A phenylalanine on an exposed edge of the target is the landmark here: large, aromatic and greasy, it draws side chains from two different helices of the binder. The target is archaeal elongation factor 1-beta, a protein that helps its partner factor exchange nucleotides during translation, and the sequence may be one domain of it.

Target sequence: MCVQSVVLRDHKGGMIMGDVAVHVRIMPESTDVDMNAVLEKVKEILGDKLKNAEIKPFVFGLKVVEAIFVVPDEEGVLDQEVEKLSKINGIQNVEVLEVSLV

The binder is a 91-residue minibinder, and this is where it begins.

Starting binder sequence: NEFNKILEKIFKKYYKYLRKAAKKAAAKAGGGGAQQQQQQQAQAALEQITPMYKIAKKIIDKAMKNGNEAEAKSIIKELQSYFAKYLRSIL

Here is the predicted structure of the unmutated complex.
Amino acid sequence: MCVQSVVLRDHKGGMIMGDVAVHVRIMPESTDVDMNAVLEKVKEILGDKLKNAEIKPFVFGLKVVEAIFVVPDEEGVLDQEVEKLSKINGIQNVEVLEVSLV
Amino acid sequence: NEFNKILEKIFKKYYKYLRKAAKKAAAKAGGGGAQQQQQQQAQAALEQITPMYKIAKKIIDKAMKNGNEAEAKSIIKELQSYFAKYLRSIL
């Protein structure tokens, strides 16, 4: 099936319009970072977009926040949300683990 | 300190291995399906080991400042195990 040769337009003008579910892991820069405060900031930033968030153990005695949120499948929207999360005080990086159409 | 040198050697070794794995996967990616997924996993692993190295270094520096050499050794071992896990997942 040659559907890919027809995907010449941006995702707004394409044949599929909808939302994406994004699973992220938010890693602190050290063990001293208060991950409960990070979790509250994640809830504040994402608001109603947030579907699930929890603090999970990780390596080196670190804890991380893993979150699932939903945004429109539009150019730059996912990246904007990830950038907002990455700017939370005390965060080393945000890793996108999975992106799924919903 | 001495642990920073060890950590850097581990990071450089696994970065090199992952880069080789990513190049090999890219050469096969024309097959689609599982080959494409393997390439994407290899590239993601390559991008993730740098922040893990940075975090491990900070924790080791803090441990050594507190005189906790045993913790520094444990973190190095754990990082190497985690890097090996990344490499294994794409081979």
């Amino acid at each position: 099936m040659c559907v890919q040769s027809v995907v010449l337009r941006d995702h707004k003008g394409g044949m599929i319009m909808g939302d994406v579910a994004v699973h992220v892991r938010i890693m602190p820069e050290s063990t001293d970072v208060d991950m409960n405060a990070v979790l509250e900031k994640v809830k504040e930033i994402l608001g109603d977009k947030l579907k699930n968030a929890e603090i999970k153990p990780f390596v080196f005695g670190l804890k991380v926040v893993e979150a699932i949120f939903v945004v429109p499948d539009e150019e730059g929207v996912l990246d904007q949300e990830v950038e907002k999360l990455s700017k939370i005080n005390g965060i080393q990086n945000v890793e996108v683990l999975e992106v799924s159409l919903v | 300190n001495e642990f920073n040198k060890i950590l850097e050697k581990i990071f450089k070794k696994y970065y090199k291995y992952l880069r080789k794995a990513a190049k090999k996967a890219a050469a096969k990616a024309g097959g689609g399906g599982a080959q494409q997924q393997q390439q994407q996993q290899a590239q993601a692993a390559l991008e993730q080991i740098t922040p893990m190295y940075k975090i491990a270094k900070k924790i080791i520096d803090k441990a050594m400042k507190n005189g906790n050499e045993a913790e520094a050794k444990s973190i190095i071992k754990e990082l190497q195990s985690y890097f090996a896990k990344y490499l294994r997942s794409i081979l």

The landmark is target Phe60. Around it lie target Met27, Phe58, Val59 and Leu62, with polar neighbors Glu29, Asp32, Gln92, Asn93 and Glu95. In the starting model, binder helix 2 supplies Gln48, Pro51, Met52, Ile55, Ala56, Ile59 and Lys62, while helix 3 supplies Ile75, Glu78, Leu79 and Tyr82. Every structure and every outcome below is computed; nothing has been measured at the bench. Each design changes the template, meaning the best design so far, and replaces it only if it is predicted to bind better.

Is the Pro51Met + Ala56Pro + Lys62Glu design a stronger or weaker binder than the template?

Prediction: weaker. All three mutations sit on helix 2. In the template, Pro51 rests against target Asn93, Ala56 against target Phe60, and Lys62 forms a salt bridge with target Asp32. The new side chains have no reliable modelled placement. Glu62 would bring a negative charge toward a negative Asp32, which probably hurts, but the three mutations come together and the blame can't be divided. The template stays.

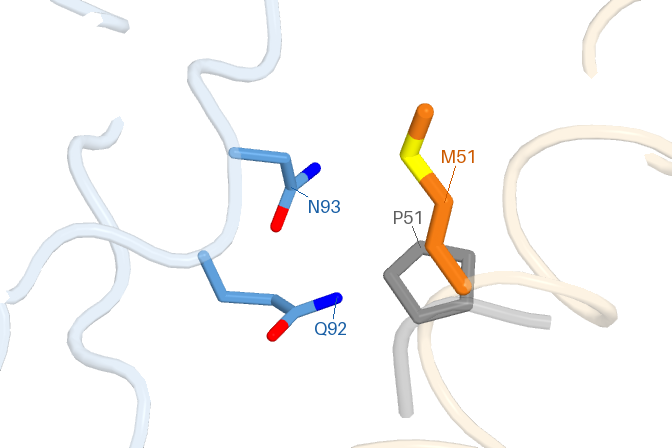
Close-up of Pro51Met near target Gln92 and Asn93, with the old side chain gray, the new one orange and the target's residues blue. In every panel, a dashed line is a polar contact in that particular model; some don't hold up in repeat predictions, and the text doesn't count them.

Which better describes the Glu78Val design: a stronger binder than the template, or a weaker one?

Prediction: a much weaker one. Glu78, on helix 3, hydrogen-bonds to the backbone of target Phe60 and also lies against Phe60 and Val59. Valine is greasy enough for that neighborhood, but its side chain can't hydrogen-bond, and that loss is the likely reason for the drop. The template keeps Glu78.

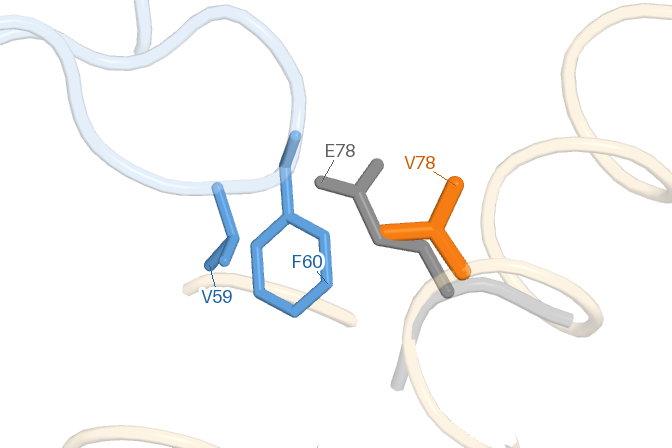
Glu78Val, laid onto the template's pose, beside target Val59 and Phe60.

What's the binding outcome of Ala56Gly?

Prediction: a reduction. Ala56 is a small helix 2 residue resting on target Phe60. Glycine removes its only side-chain carbon, so a little greasy contact probably goes with it; glycine also tends to loosen helices. The template is unchanged.

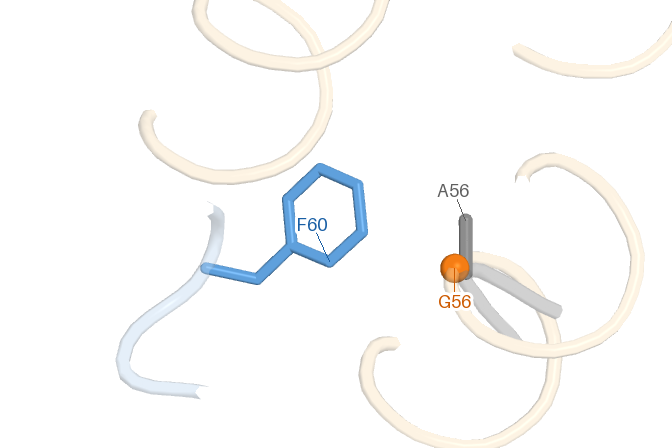
Ala56Gly beside target Phe60.

Is Pro51Lys something I'd regret ordering, binding-wise?

Prediction: probably; binding gets worse. Position 51 faces target Asn93, which is polar but uncharged. Lysine puts a long, charged chain where a compact proline had been, and it may simply be too large for the spot. Pro51 remains in the template.

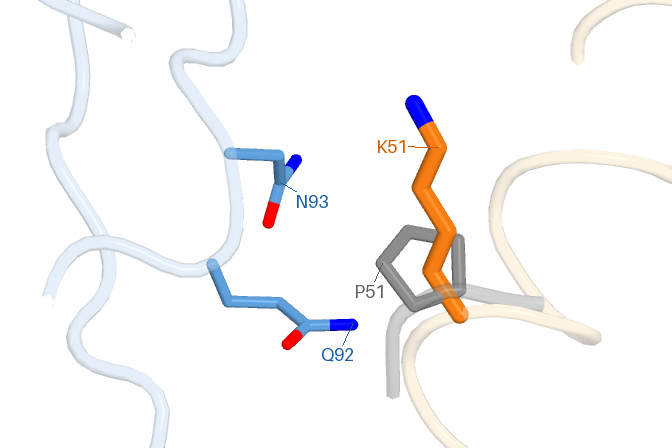
Pro51Lys near target Gln92 and Asn93.

Is the Glu78His design a stronger or weaker binder than the template?

Prediction: weaker, and by a wide margin. This is the helix 3 position that hydrogen-bonds to the backbone of target Phe60. Histidine, unlike valine, can hydrogen-bond, so polarity alone doesn't seem to be enough here. Its ring differs from glutamate in both shape and charge, and probably can't stand in for it. Glu78 stays.

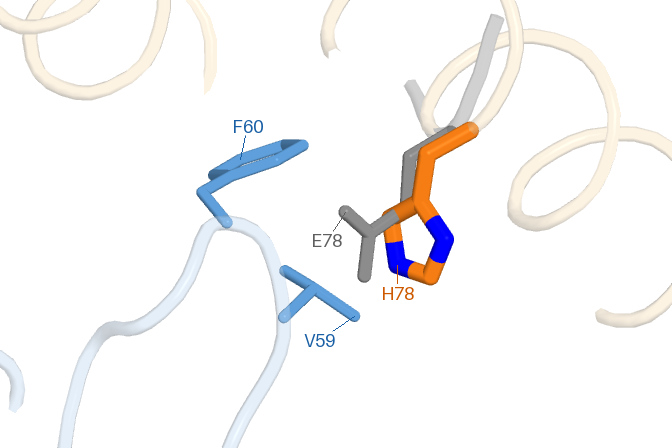
Glu78His, laid onto the template's pose, beside target Val59 and Phe60.

Which better describes the Tyr86Gln design: a stronger binder than the template, or a weaker one?

Prediction: neither; it binds about equally well. Tyr86, further along helix 3, only grazes target Glu95, and Gln86 makes no lasting contact at all. With so little at stake, a flat result is unsurprising. Elsewhere, Met52 gains contact with target Phe58 while Tyr82 loses Val59. The mutation is not carried forward.

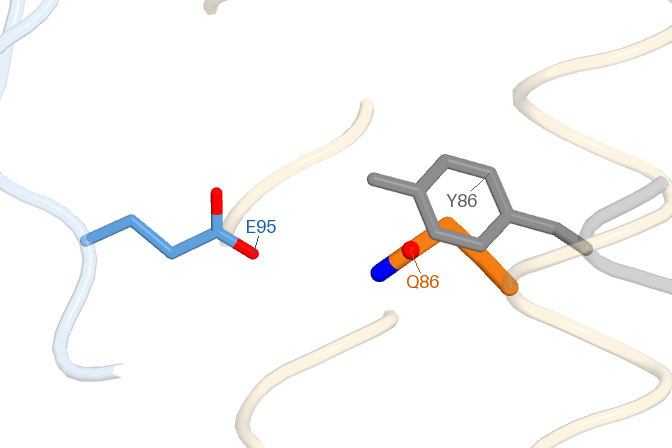
Tyr86Gln near target Glu95.

What's the binding outcome of Met52Leu + Leu79Tyr + Tyr82Glu?

Prediction: a reduction. Met52 on helix 2 and Leu79 on helix 3 both press on target Phe60, and Tyr82 on helix 3 covers target Phe58 and Val59. Swapping Tyr82 for glutamate would set a charge against greasy residues, a plausible cost. Still, the three changes arrive together, so none can be singled out. The template holds.

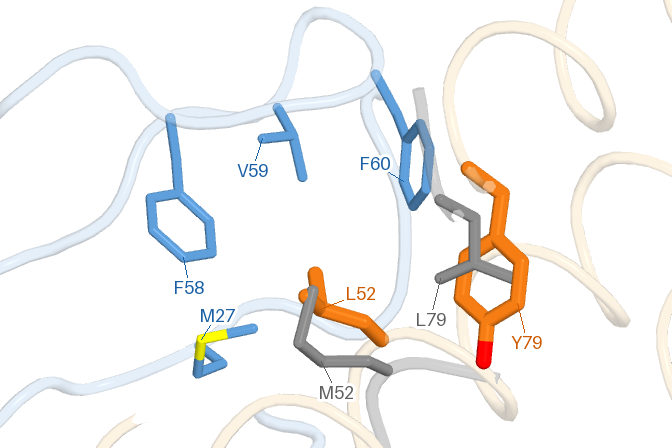
Met52Leu and Leu79Tyr near target Met27, Phe58, Val59 and Phe60.

Is Gln48Phe something I'd regret ordering, binding-wise?

Prediction: probably; binding gets worse. Gln48, on helix 2, hydrogen-bonds to target Asn93 and Glu95 and lies against Glu95. Phenylalanine offers bulk and grease but no side-chain hydrogen bonds, a likely mismatch with those polar partners. Gln48 stays.

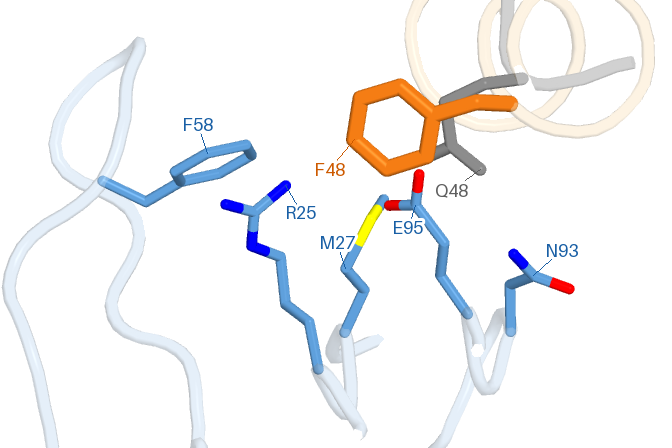
Gln48Phe near target Arg25, Met27, Phe58, Asn93 and Glu95.

Is the Ala56Tyr design a stronger or weaker binder than the template?

Prediction: weaker. Ala56 already touches target Phe60, and an aromatic partner for an aromatic residue sounds appealing. Tyrosine is far larger than alanine, though, and there is probably no room for it between helix 2 and the target. Glycine falls short here too, so alanine is retained.

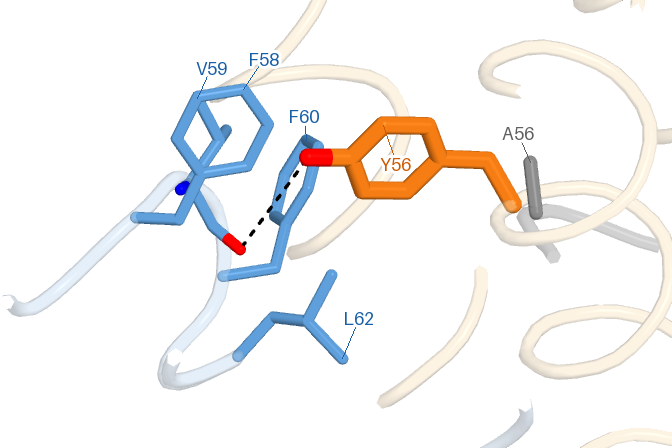
Ala56Tyr near target Phe58, Val59, Phe60 and Leu62.

Which better describes the Ile59Met design: a stronger binder than the template, or a weaker one?

Prediction: a weaker one. Ile59, on helix 2, covers target Phe60 and Leu62. Methionine is also greasy, so polarity doesn't explain the loss; its longer, more flexible chain may fill the space less well. The template keeps Ile59.

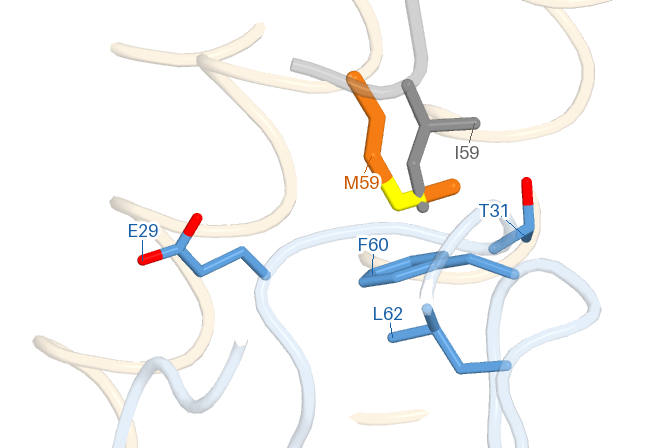
Ile59Met near target Glu29, Thr31, Phe60 and Leu62.

What's the binding outcome of Pro51Ala?

Prediction: an improvement, and a large one. Ala51 keeps the contact with target Asn93 that Pro51 made. Around it, Gln48 gains target Met27, Met52 gains Phe58 and Lys54 gains Gln92, while Ile59 gives up Leu62 and Tyr82 gives up Val59. A small, uncharged side chain appears to suit this spot better than proline or lysine. Pro51Ala is carried forward, and this design is the new template.

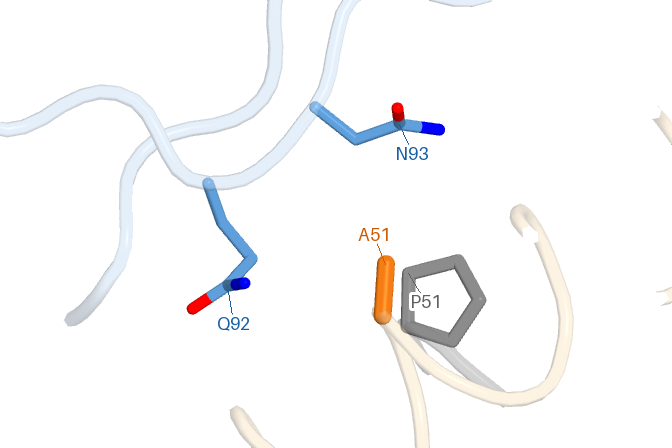
Pro51Ala near target Gln92 and Asn93.

Is Leu79Trp something I'd regret ordering, binding-wise?

Prediction: very probably; binding gets much worse. Leu79 lies against target Phe60 from helix 3. Tryptophan is greasy and aromatic, yet much bulkier, and the likeliest problem is that it doesn't fit. Leu79 stays in the template.

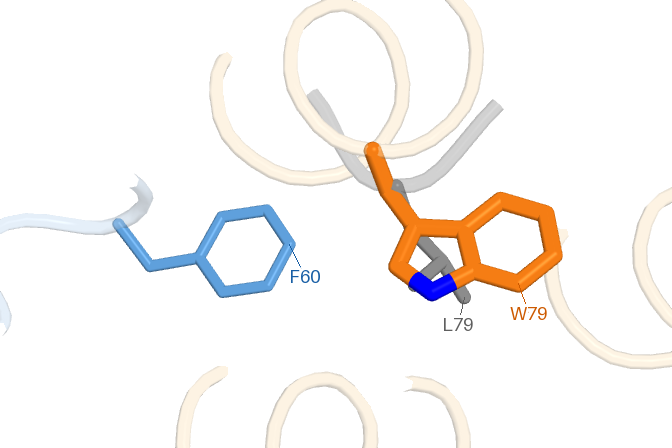
Leu79Trp beside target Phe60.

Is the Lys58Arg design a stronger or weaker binder than the template?

Prediction: stronger. Lys58, on helix 2, forms a salt bridge with target Glu29. Arg58 instead hydrogen-bonds to the backbone of Glu29, lies along that residue, and adds a hydrogen bond to target Gln92. Arginine keeps the positive charge and can form more hydrogen bonds than lysine, which probably accounts for the gain. Lys58Arg joins Pro51Ala in the new template.

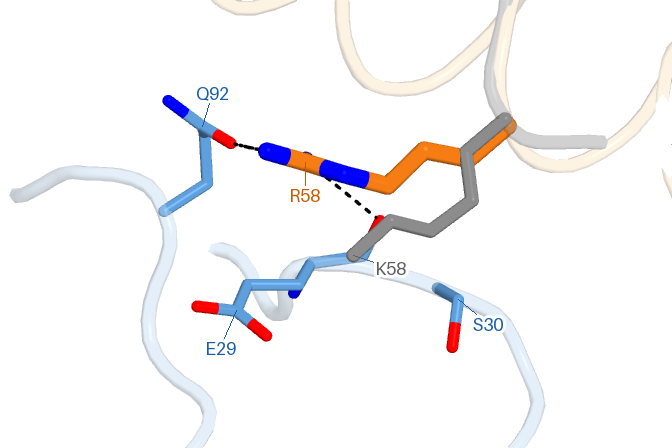
Lys58Arg near target Glu29, Ser30 and Gln92.

Which better describes the Lys23Arg + Gln48Thr + Met52Thr design: a stronger binder than the template, or a weaker one?

Prediction: a far weaker one. Lys23, on helix 1, makes no lasting contact with the target. Gln48 hydrogen-bonds to target Asn93 and Glu95 and also touches Met27, while Met52 covers target Phe58 and Phe60. Threonine is shorter than either residue it replaces, so lost reach on helix 2 is a reasonable suspicion, though the trio can't be untangled. The template is unchanged.

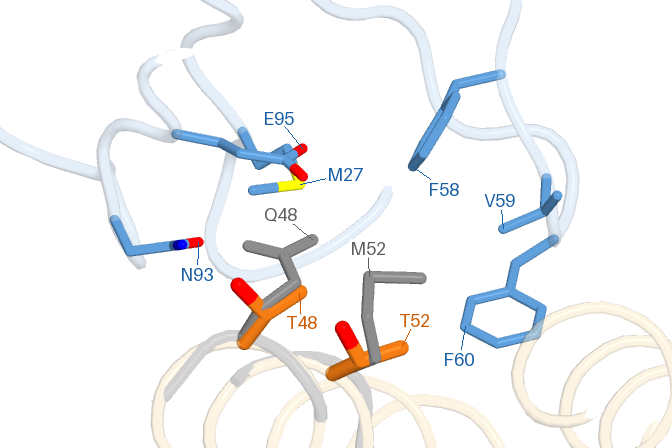
Gln48Thr and Met52Thr, laid onto the template's pose, near target Met27, Phe58, Val59, Phe60, Asn93 and Glu95.

What's the binding outcome of Ala51Arg?

Prediction: a reduction, and a severe one. Ala51 sits snugly against target Asn93. Arginine is long and charged, as lysine was at this same position, and size is again the likely obstacle. Ala51 stays.

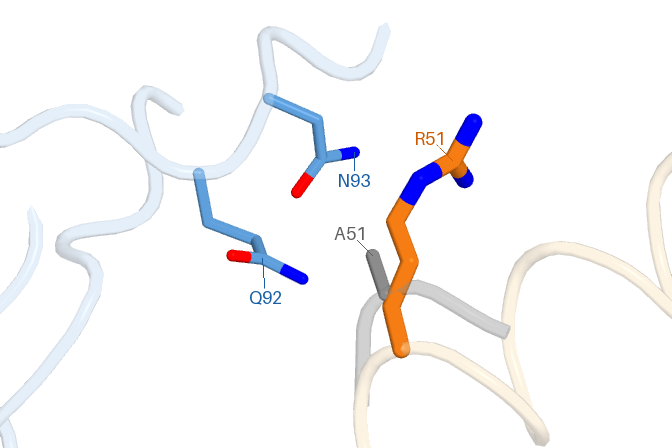
Ala51Arg near target Gln92 and Asn93.

Is Ala51Gly something I'd regret ordering, binding-wise?

Prediction: not really; binding is essentially unchanged. Gly51 only brushes target Gln92 and Asn93, where Ala51 makes a fuller contact with Asn93. Nearby, Ile55 gains target Met27 as Gln48 loses it. The position seems to tolerate a side chain this small or none at all. The template keeps alanine.

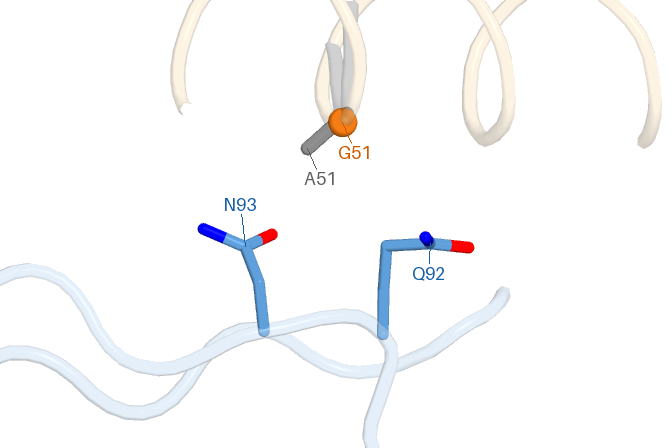
Ala51Gly near target Gln92 and Asn93.

Is the Ile55Val + Glu71Arg + Lys77Glu design a stronger or weaker binder than the template?

Prediction: stronger. On helix 2, Val55 keeps Ile55's contacts with target Glu29, Leu62 and Gln92 but drops Phe60. On helix 3, Glu71 has no lasting contact, whereas Arg71 hydrogen-bonds to the backbone of Phe60; residue 77 touches nothing before or after. Met52 also gains target Met27 and Val59, while Gln48 loses Met27. The new hydrogen bond is an attractive explanation, but the mutations were not tested apart. All three are carried forward.

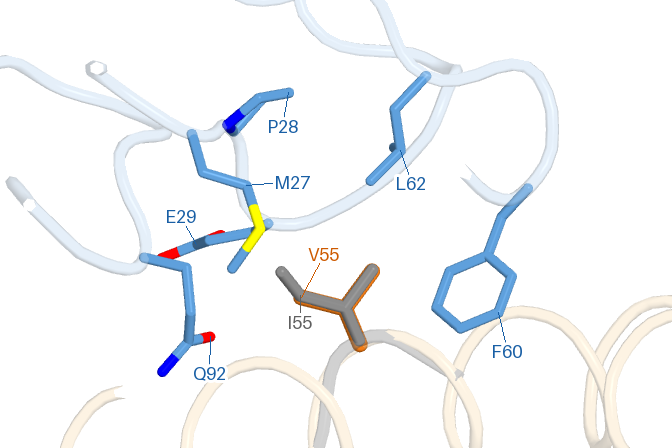
Ile55Val near target Met27, Pro28, Glu29, Phe60, Leu62 and Gln92.

That design is the overall best, predicted to bind far better than the starting binder. It carries Pro51Ala, Ile55Val, Lys58Arg, Glu71Arg and Lys77Glu.

Final binder sequence: NEFNKILEKIFKKYYKYLRKAAKKAAAKAGGGGAQQQQQQQAQAALEQITAMYKVAKRIIDKAMKNGNEARAKSIIEELQSYFAKYLRSIL

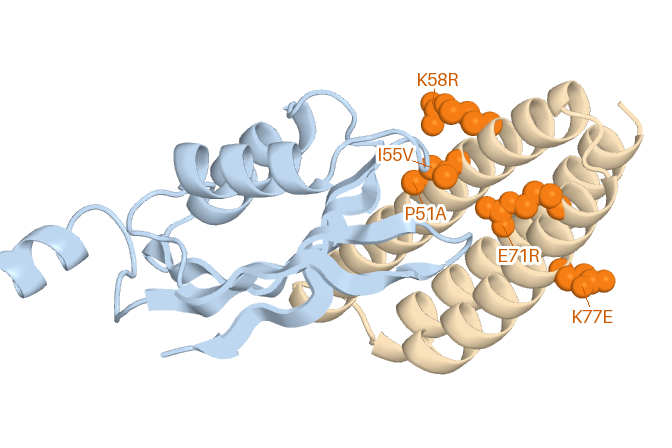
The whole final complex, with the target pale blue, the binder pale orange, and the side chains that differ from the start shown as orange spheres.

What does this target want from a binder? Above all, the predictions favor a close-fitting greasy surface around target Phe60. Ala56 should stay small but not vanish, since both glycine and tyrosine do worse. Ile59 and Leu79 do best as they are: methionine at 59 and tryptophan at 79 both cost binding. Met52 spans target Met27, Phe58, Val59 and Phe60 in the final model, but its replacements were tried only in groups, so its importance is likely rather than shown.

Polar positions need specific partners. Glu78 should remain glutamate, hydrogen-bonding to the backbone of Phe60, and Gln48 suits Asn93 at the polar edge better than phenylalanine does. Arginine at 58 is favored over lysine, near Glu29 and Gln92. Arg71 looks promising and Lys62 pairs sensibly with Asp32, though neither has been tested alone.

At position 51, beside Asn93, keep the side chain tiny: alanine or glycine, not lysine or arginine. More broadly, avoid bulk where the fit is already tight, and avoid trading a hydrogen-bonding side chain for a merely greasy one.